# Substitutions in a minibinder designed against a Methanothrix VapC toxin

The target is a type II toxin-antitoxin system VapC family toxin from Methanothrix.

Target sequence: MESLIFVDSNIWCYYFDRSAKEHNAVSKSLEQVLEDGVAINTVVAMEVAHYLIKSLGPEGKRKMDVFLSYPMEELGTRRLMTHDRAFKRLDFIDVVDPVS

Starting binder sequence: KIYILNIFLLIGAMLPLLRKGLISTDEVIDLAKEIKDKDEDFYKIAKEIGINYYNDFIAKISDEDLDDDEIDEIFFESMKDLYKAIKEELKKQ

In silico complex, binder last:
């Protein structure tokens, strides 16, 4: 995987929530990188699971189960997909904002 | 598709605390700068800590008897405890 990208929890939340105004832009960008492979950490997984089980009711629990079924492996990357502008202040990270 | 644990483990842990106002954006940035220079031994320990809290959290919220307030309490306590555990590990450097 030449372009592995770490995907922030808010991006996953926008992806799973069709009512979010960011959903369409996020879905277009995320689906392009999912073919190449994406990275998360355990904290992102916890935050997304928390969001899904609370915010979307029974449908959220089903999406949580799907999300947690993805395999975990250990690799590193400098690329971060996020809409949070604070991360642009880190000069060792390459920020990709799918909403902008 | 391949999902991995990233070297930015602690950046993710800071987001829930930042959203609740428990830490500032500047604290997140400073901590991220401190963590980026740590060696592989730190990242291995931090990954194990994160996996332990993740597994514990998923087990707890998979109980169908929990209400929203109980799920929130478990989540935010887990995030605070994870943050403290990582901060303690940083002090050993």
């Amino acid at each position: 995987m030449e372009s592995l990208i770490f995907v922030d929890s808010n991006i996953w939340c926008y992806y799973f929530d069709r009512s979010a105004k960011e959903h369409n832009a996020v879905s277009k960008s995320l689906e392009q990188v999912l073919e190449d492979g994406v990275a998360i950490n355990t904290v992102v997984a916890m935050e997304v699971a928390h969001y899904l089980i609370k915010s979307l009711g029974p449908e959220g629990k089903r999406k949580m189960d799907v999300f947690l079924s993805y395999p975990m492996e250990e690799l590193g990357t400098r690329r971060l997909m996020t809409h949070d502008r604070a991360f642009k202040r880190l000069d060792f990270i390459d920020v990709v904002d799918p909403v902008s | 598709k391949i999902y991995i644990l990233n070297i930015f483990l602690l950046i993710g842990a800071m987001l829930p605390l930042l959203r609740k106002g428990l830490i500032s954006t500047d604290e997140v940035i400073d901590l991220a700068k401190e963590i980026k220079d740590k060696d592989e031994d730190f990242y291995k320990i931090a990954k194990e800590i994160g996996i332990n809290y993740y597994n514990d959290f998923i087990a707890k919220i998979s109980d169908e008897d929990l209400d929203d307030d109980e799920i929130d309490e478990i989540f935010f306590e887990s995030m605070k405890d994870l943050y403290k555990a990582i901060k303690e590990e940083l002090k050993k450097q």

All structures and binding outcomes here are computed predictions, with no affinity measurements behind them.

## Round 1

I4S/E64A replaces binder Ile4, which rests against target Leu4, Ala39 and Glu73 to Leu75, and binder Glu64, which has no steady contact. The binder's predicted hold on the target is essentially unchanged, and the parent sequence stays. Ser4 only grazes target Thr77 and Ala64 touches nothing, suggesting that the isoleucine's contacts are dispensable.

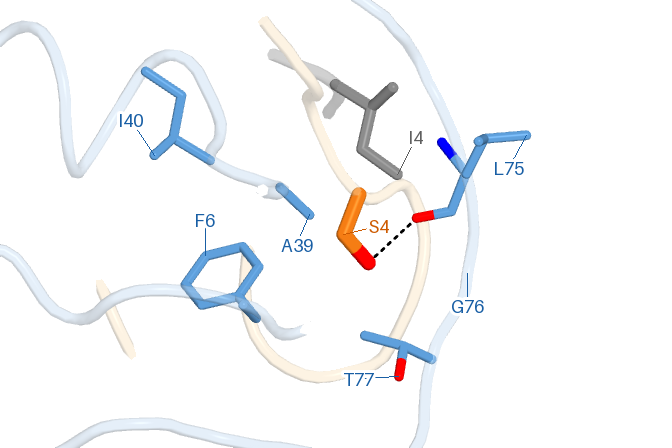
I4S near target Ala39, Ile40, Leu75 and Thr77, with the old binder laid onto the new pose (old side chain gray, new orange, target residues blue). The close-ups each come from a single predicted structure, whose polar contacts are dashed; the discussion ignores those that don't recur across predictions.

## Round 2

A32G/I58L/D72I alters binder Ala32, against target Leu90; Ile58, against target Leu68; and Asp72, which hydrogen-bonds to target His50 and forms a salt bridge with Lys54. The target is predicted to be bound far worse than by the parent sequence, which is kept. No reliable complex emerges. Isoleucine cannot make either of the aspartate's polar bonds, and glycine may destabilize helix 2, but the causes cannot be separated.

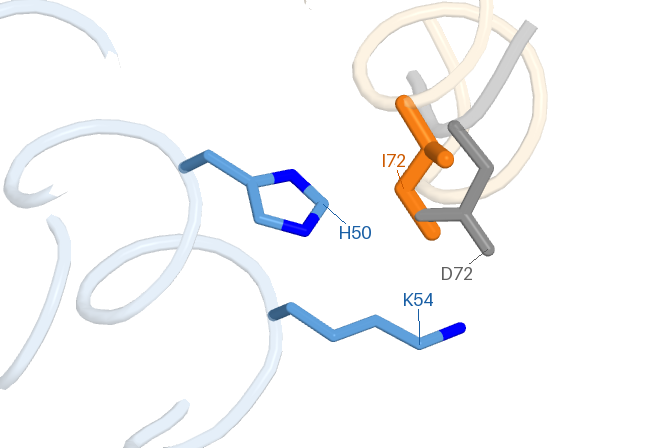
D72I with target His50 and Lys54.

## Round 3

R19K/Y53F changes binder Arg19, bonded to target Asn10 and Glu47, and Tyr53, which brushes target Met46. Neither variant nor parent sequence is clearly the better predicted binder, so the parent stays. Lys19 loses the salt bridge and Phe53 remains marginal. The pose shifts, and new helix 1 contacts with target Phe6, Leu80 and Phe92 may compensate.

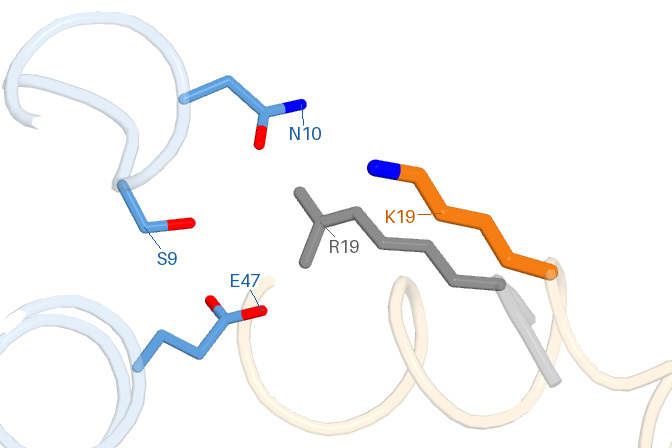
R19K with target Ser9, Asn10 and Glu47.

## Round 4

F8Y/A13T/I71L replaces binder Phe8, which touches target Ile93 and bonds through its backbone to Asn41; Ala13, against target Val43; and Ile71, against target Ile53 and Lys54. The substitutions improve predicted binding and are carried forward. Thr13 meets target Phe6, Val43 and Val44 and hydrogen-bonds to Asn41. Tyr8 makes little contact, Leu71 keeps the isoleucine's partners, and binder Arg19 trades its bond to target Asn10 for a salt bridge with Asp84. Threonine, offering both a methyl and a hydroxyl, is a plausible contributor, though it is not tested alone.

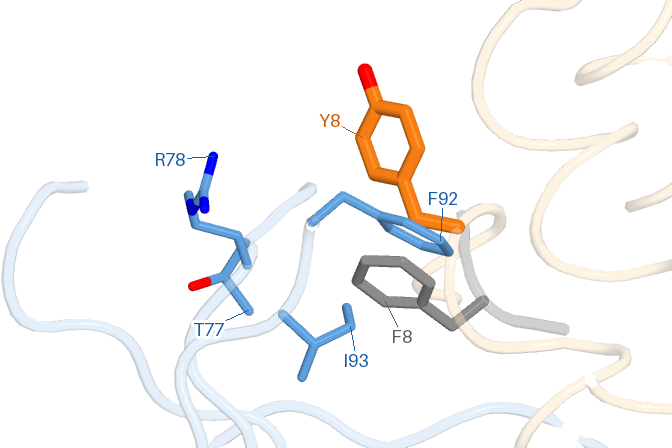
F8Y with target Thr77, Arg78, Phe92 and Ile93.

## Round 5

L5G/L9V/F57Y alters binder Leu5, beside target Asn41 and backbone-bonded to Glu73; Leu9, against target Phe6, Leu80 and Ile93; and Phe57, against target Met46 and His50. The change is predicted to be affinity-neutral and is not adopted. Gly5 bonds to the backbone of target Ile40, Val9 makes little contact, and Tyr57 retains Met46. Added packing by binder Tyr3 may offset the smaller side chains.

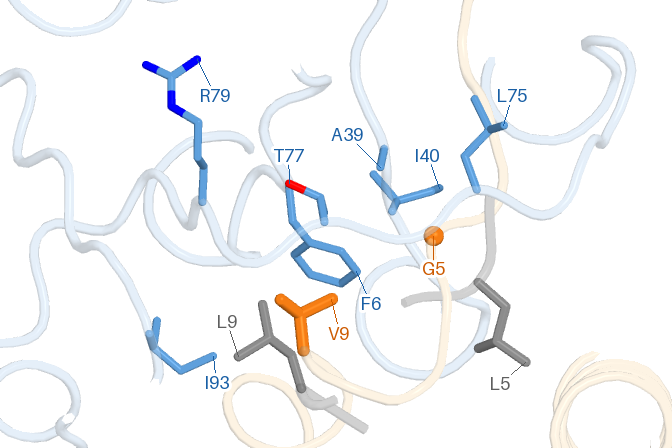
L5G and L9V with target Phe6, Ala39, Ile40, Leu75 and Ile93.

## Round 6

Y3D/L10E/L15M changes binder Tyr3, loosely near target Val38, Ile40, Pro71 and Glu73; Leu10, against target Asn41; and Leu15, against target Ala86 and Phe87. This form is predicted to grip about as tightly as the parent sequence, which stays. In a shifted pose, neither new acidic residue has a steady contact, while Met15 lies against target Asp84 and Phe87. Positions 3 and 10 appear to contribute little.

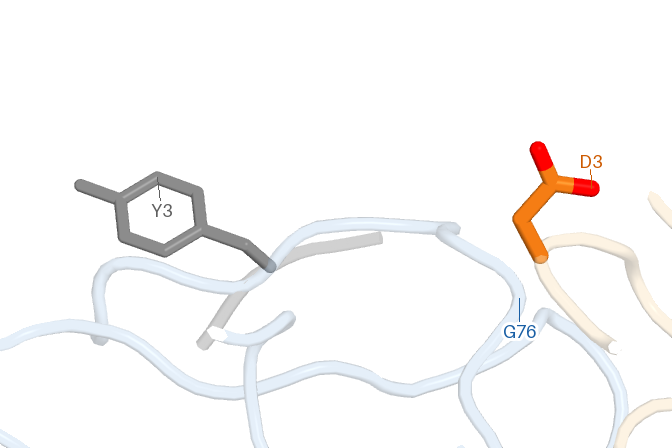
Y3D near target Gly76, with the old binder laid onto the new pose.

## Round 7

L5F/F75V replaces binder Leu5, still at target Asn41 and Glu73, and Phe75, which spans target Met46, Glu47 and His50. The predicted hold loosens, so the parent sequence stays. Phe5 makes only a backbone bond to target Ile40, and Val75 reaches only His50. Because Gly5 made the same backbone switch without penalty, the likelier cost is removing a broad ring from this target helix.

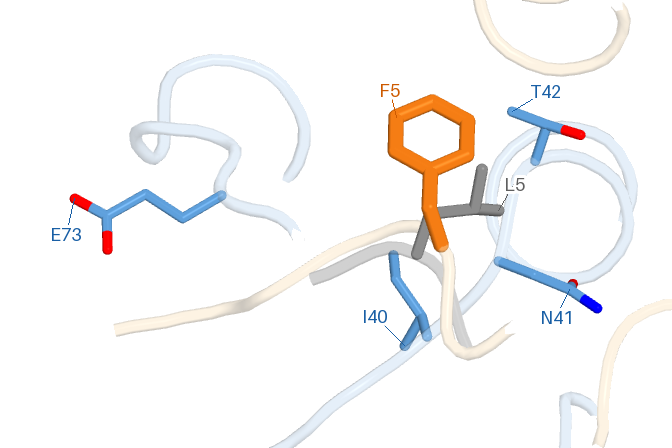
L5F with target Ile40, Asn41, Thr42 and Glu73.

## Round 8

I4Y/L15K alters binder Ile4, against target Leu4, Ala39 and Glu73 to Leu75, and Leu15, against target Ala86 and Phe87. The target is predicted to be bound better, and the variant becomes the parent sequence. The pose shifts: Tyr4 lies along target Gly76 to Arg78, Phe92 and Ile93, and hydrogen-bonds to the Phe92 backbone. Lys15 keeps Phe87 and forms salt bridges with target Asp8 and Glu47. Either may help, as each combines packing with polar bonds the old side chain could not make.

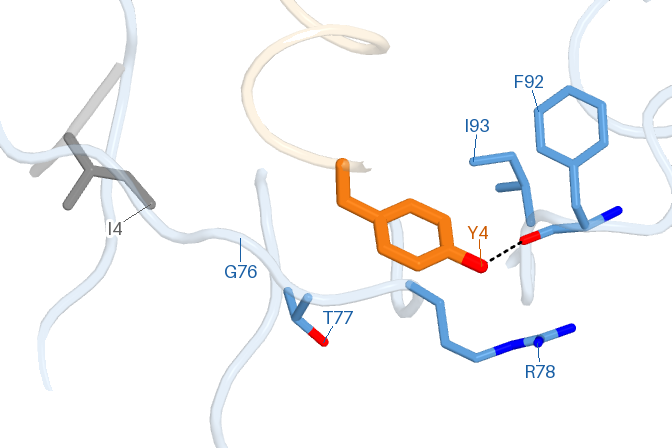
I4Y with target Gly76, Thr77, Arg78, Phe92 and Ile93, the old binder laid onto the new pose.

## Round 9

L9Y/Y43K/D72K changes binder Leu9, now only skimming target Asn41 to Val43; Tyr43, lightly touching target Glu74; and Asp72, paired with target His50 and Lys54. Of the two, the parent sequence is by far the better predicted binder and is retained. The variant cannot be placed with confidence. Lys72 would face a like charge on target Lys54. Both variants lacking Asp72 lose a reliable pose, which implicates that residue, although each carries other substitutions.

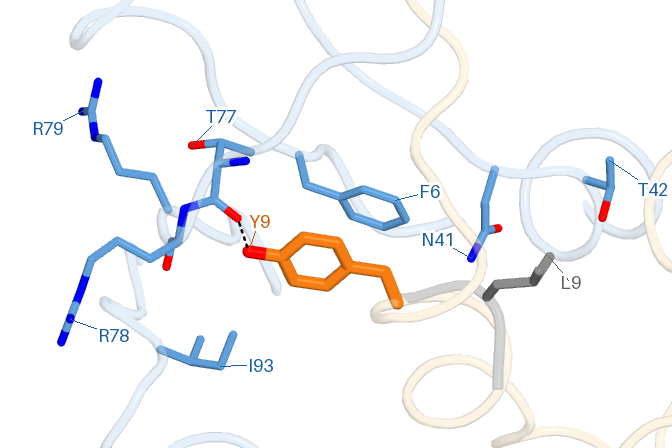
L9Y with target Phe6, Asn41, Thr42 and Ile93.

## Round 10

Y4W/I61F/L82M replaces binder Tyr4, between target Gly76 to Arg78 and Phe92; Ile61, against target Ile53; and Leu82, just reaching target Val43. The substitutions weaken predicted binding and are dropped. The pose shifts, with Trp4 moving to target Ile40 to Thr42, Ala45 and Met72, while Phe61 and Met82 both gain partners. Extra contacts evidently do not ensure a benefit, and leaving the tyrosine's site may outweigh them.

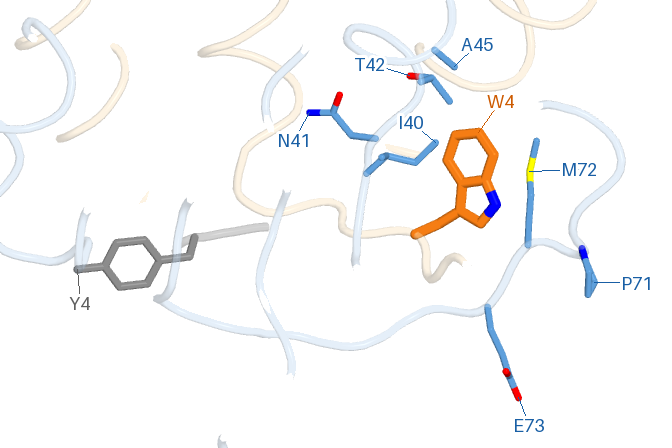
Y4W with target Ile40, Asn41, Thr42, Ala45 and Met72, the old binder laid onto the new pose.

## Round 11

Y43N/F57L/S78A alters binder Tyr43, near target Glu74; Phe57, against target Met46 and His50; and Ser78, grazing target Met46. The change is predicted to reduce affinity, and the parent sequence stands. Asn43 and Ala78 lack steady contacts, Leu57 keeps only Met46, and the bridge from binder Arg19 to target Glu47 disappears. Tyr57 also lost His50 but was tolerated, so any cost at this position more likely reflects the missing aromatic ring.

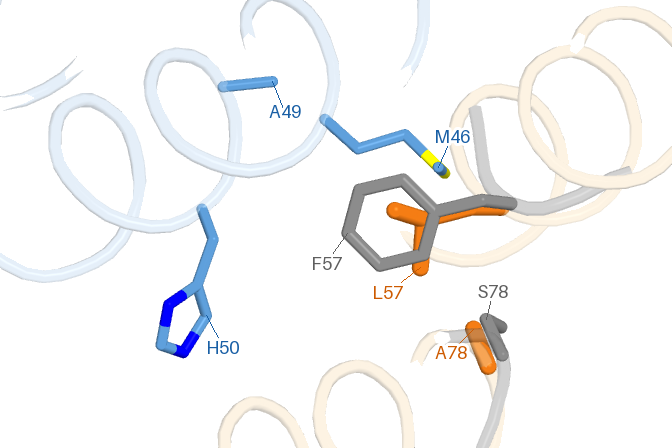
F57L and S78A with target Met46, Ala49 and His50.

## Round 12

L9V/G12Y changes binder Leu9 and Gly12, both in slight contact around target Val43. This form is predicted to grip less tightly and is set aside. Val9 meets target Phe6, and Tyr12 reaches target Phe87, Leu90, Phe92 and Ile93. However, the pose shifts and binder Tyr4 leaves target Gly76 to Arg78. Val9 was tolerated in an earlier background, so the bulk at position 12 is the likelier cause.

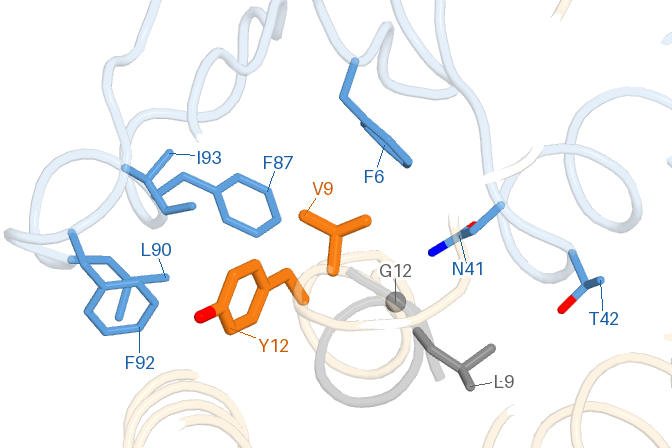
G12Y and L9V with target Phe6, Phe87, Leu90, Phe92 and Ile93.

## Round 13

K1Y/A32M/L71V replaces binder Lys1 and Ala32, which brush target Gly76 and Phe92 respectively, and Leu71, against target Ile53. The predicted hold loosens, leaving the parent sequence in place. Tyr1 rests on target Gly76, Met32 meets Leu90 and Phe92, and Val71 touches Lys54 instead of Ile53. Valine may be too short for a contact that isoleucine and leucine both make, though the contacts do not settle the cause.

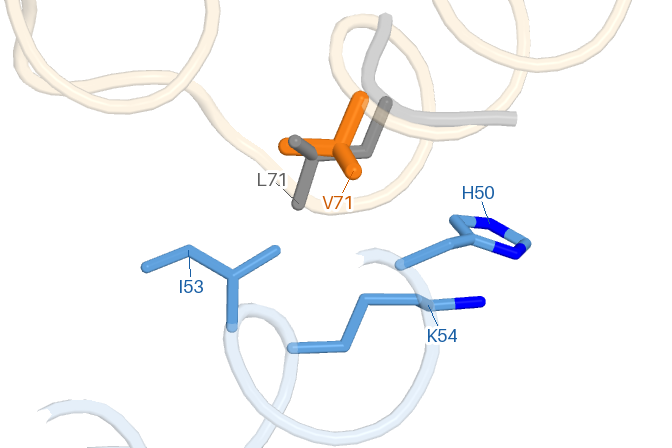
L71V with target His50, Ile53 and Lys54.

## Round 14

L5E/I51D/Y54F alters binder Leu5, along target Glu74 to Gly76; Ile51, grazing target Thr42; and Tyr54, against target Thr42, Ala45, Met46 and Met72. The target is predicted to be bound far better, and all three substitutions are carried forward. Glu5 stays beside target Leu75 and Gly76 and hydrogen-bonds to the Gly76 backbone. Phe54 exchanges target Met72 for Leu68, and binder Lys33 gains target Phe92. The new bond and the removal of a hydroxyl from a largely nonpolar patch are plausible contributors. Asp51 sits near the like charge of target Glu74 and may simply be tolerated.

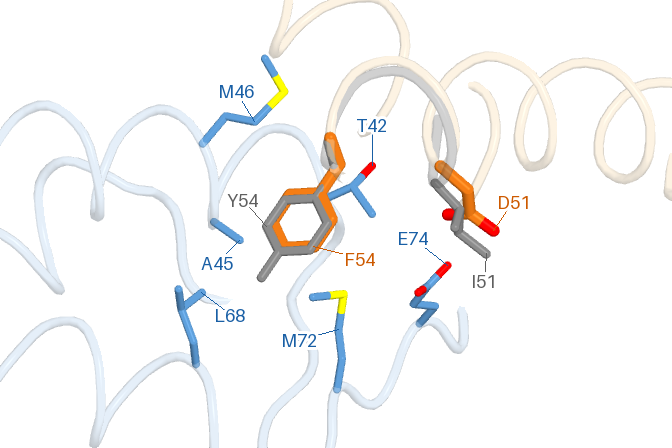
Y54F and I51D with target Thr42, Ala45, Met46, Leu68, Met72 and Glu74.

## Round 15

T25E/D69E changes binder Thr25, loosely near target Ala86 and Arg89, and Asp69, which has no steady contact. Neither sequence is clearly the better predicted binder, so the parent remains. Glu25 touches target Ala86 and forms a salt bridge with Arg89, while Glu69 stays free. Binder Asp26 already pairs with that arginine, so another acid may add little.

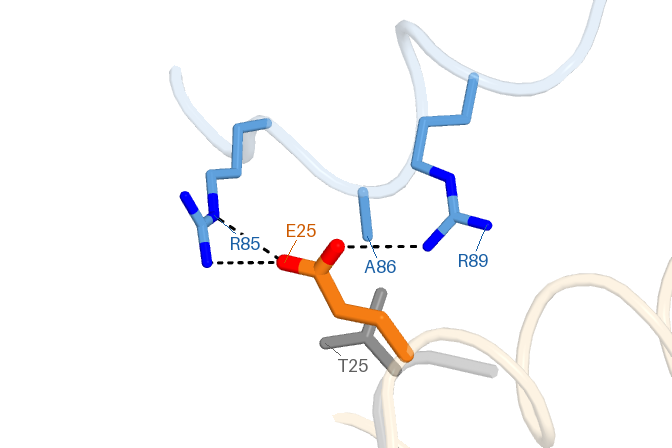
T25E with target Arg85, Ala86 and Arg89.

## Round 16

I2D/R19E/I58L replaces binder Ile2, against target Phe92; Arg19, salt-bridged to target Glu47; and Ile58, skimming target Ala49 and Leu68. The substitutions weaken predicted binding and are not kept. Asp2 and Glu19 lose steady contact, while Leu58 settles against target Leu68. Lys19 lost the same bridge without penalty, so placing a negative charge near Glu47, or giving up the Phe92 contact, is a likelier explanation.

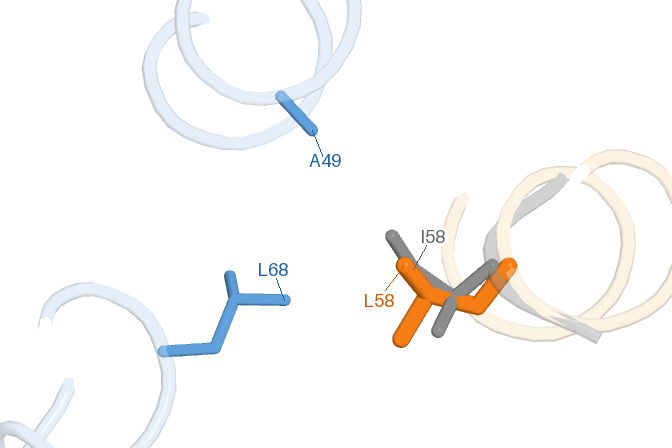
I58L with target Ala49 and Leu68.

## Round 17

Y4F/E5R/D26G alters binder Tyr4 and Glu5, hydrogen-bonded to the backbone of target Phe92 and Gly76 respectively, and Asp26, salt-bridged to target Arg89. The change is predicted to reduce affinity sharply, and the parent sequence is retained. Phe4 keeps target Gly76 to Arg78 but, lacking the hydroxyl, loses Phe92 and Ile93. Arg5 bonds to the target Glu74 backbone instead, and Gly26 touches nothing. The combined loss of polar anchors probably explains the drop, though their shares are unknown.

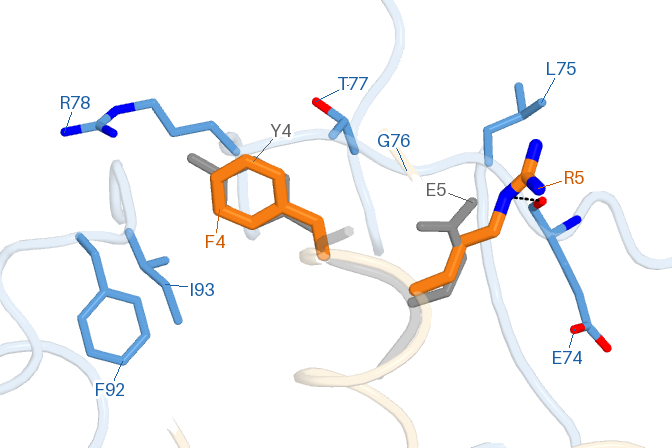
Y4F and E5R with target Glu74 to Arg78, Phe92 and Ile93.

## The resulting design

The best design, from round 14, carries I4Y/L5E/F8Y/A13T/L15K/I51D/Y54F/I71L. It has a confidently modelled interface and is predicted to bind far better than the start.

Final binder sequence: KIYYENIYLLIGTMKPLLRKGLISTDEVIDLAKEIKDKDEDFYKIAKEIGDNYFNDFIAKISDEDLDDDELDEIFFESMKDLYKAIKEELKKQ

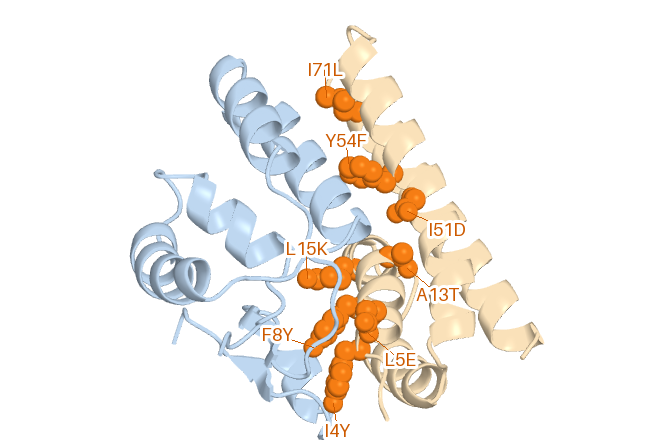
The whole final complex, with the target pale blue, the binder pale orange and side chains that differ from the start as orange spheres.

## What the predictions favor

Substitutions were tested only in groups, so preferences at single positions are inferences. In binder helix 1, the predictions favor tyrosine at position 4 and glutamate at 5, which hydrogen-bond to the target backbone at Phe92 and Gly76. Threonine at 13 lies against target Val43, and basic residues at 15 and 19 complement target Asp8 and Glu47.

The target helix spanning Thr42 to Lys54 appears to want hydrophobic cover: aromatic rings at binder positions 54, 57 and 75, and leucine or isoleucine at 71. Binder Asp72 complements target His50 and Lys54. Binder helix 2 covers target Leu90 and Phe92, with Asp26 pairing with target Arg89.

The predictions disfavor variants that replace binder Asp72, shrink the side chains at 57, 71 or 75, put bulk at 12 or an acid at 19, or exchange Tyr4 for another aromatic residue. Added contacts bring no predicted gain in the variants that displace Tyr4 from its site, and a second acid at target Arg89 makes little difference.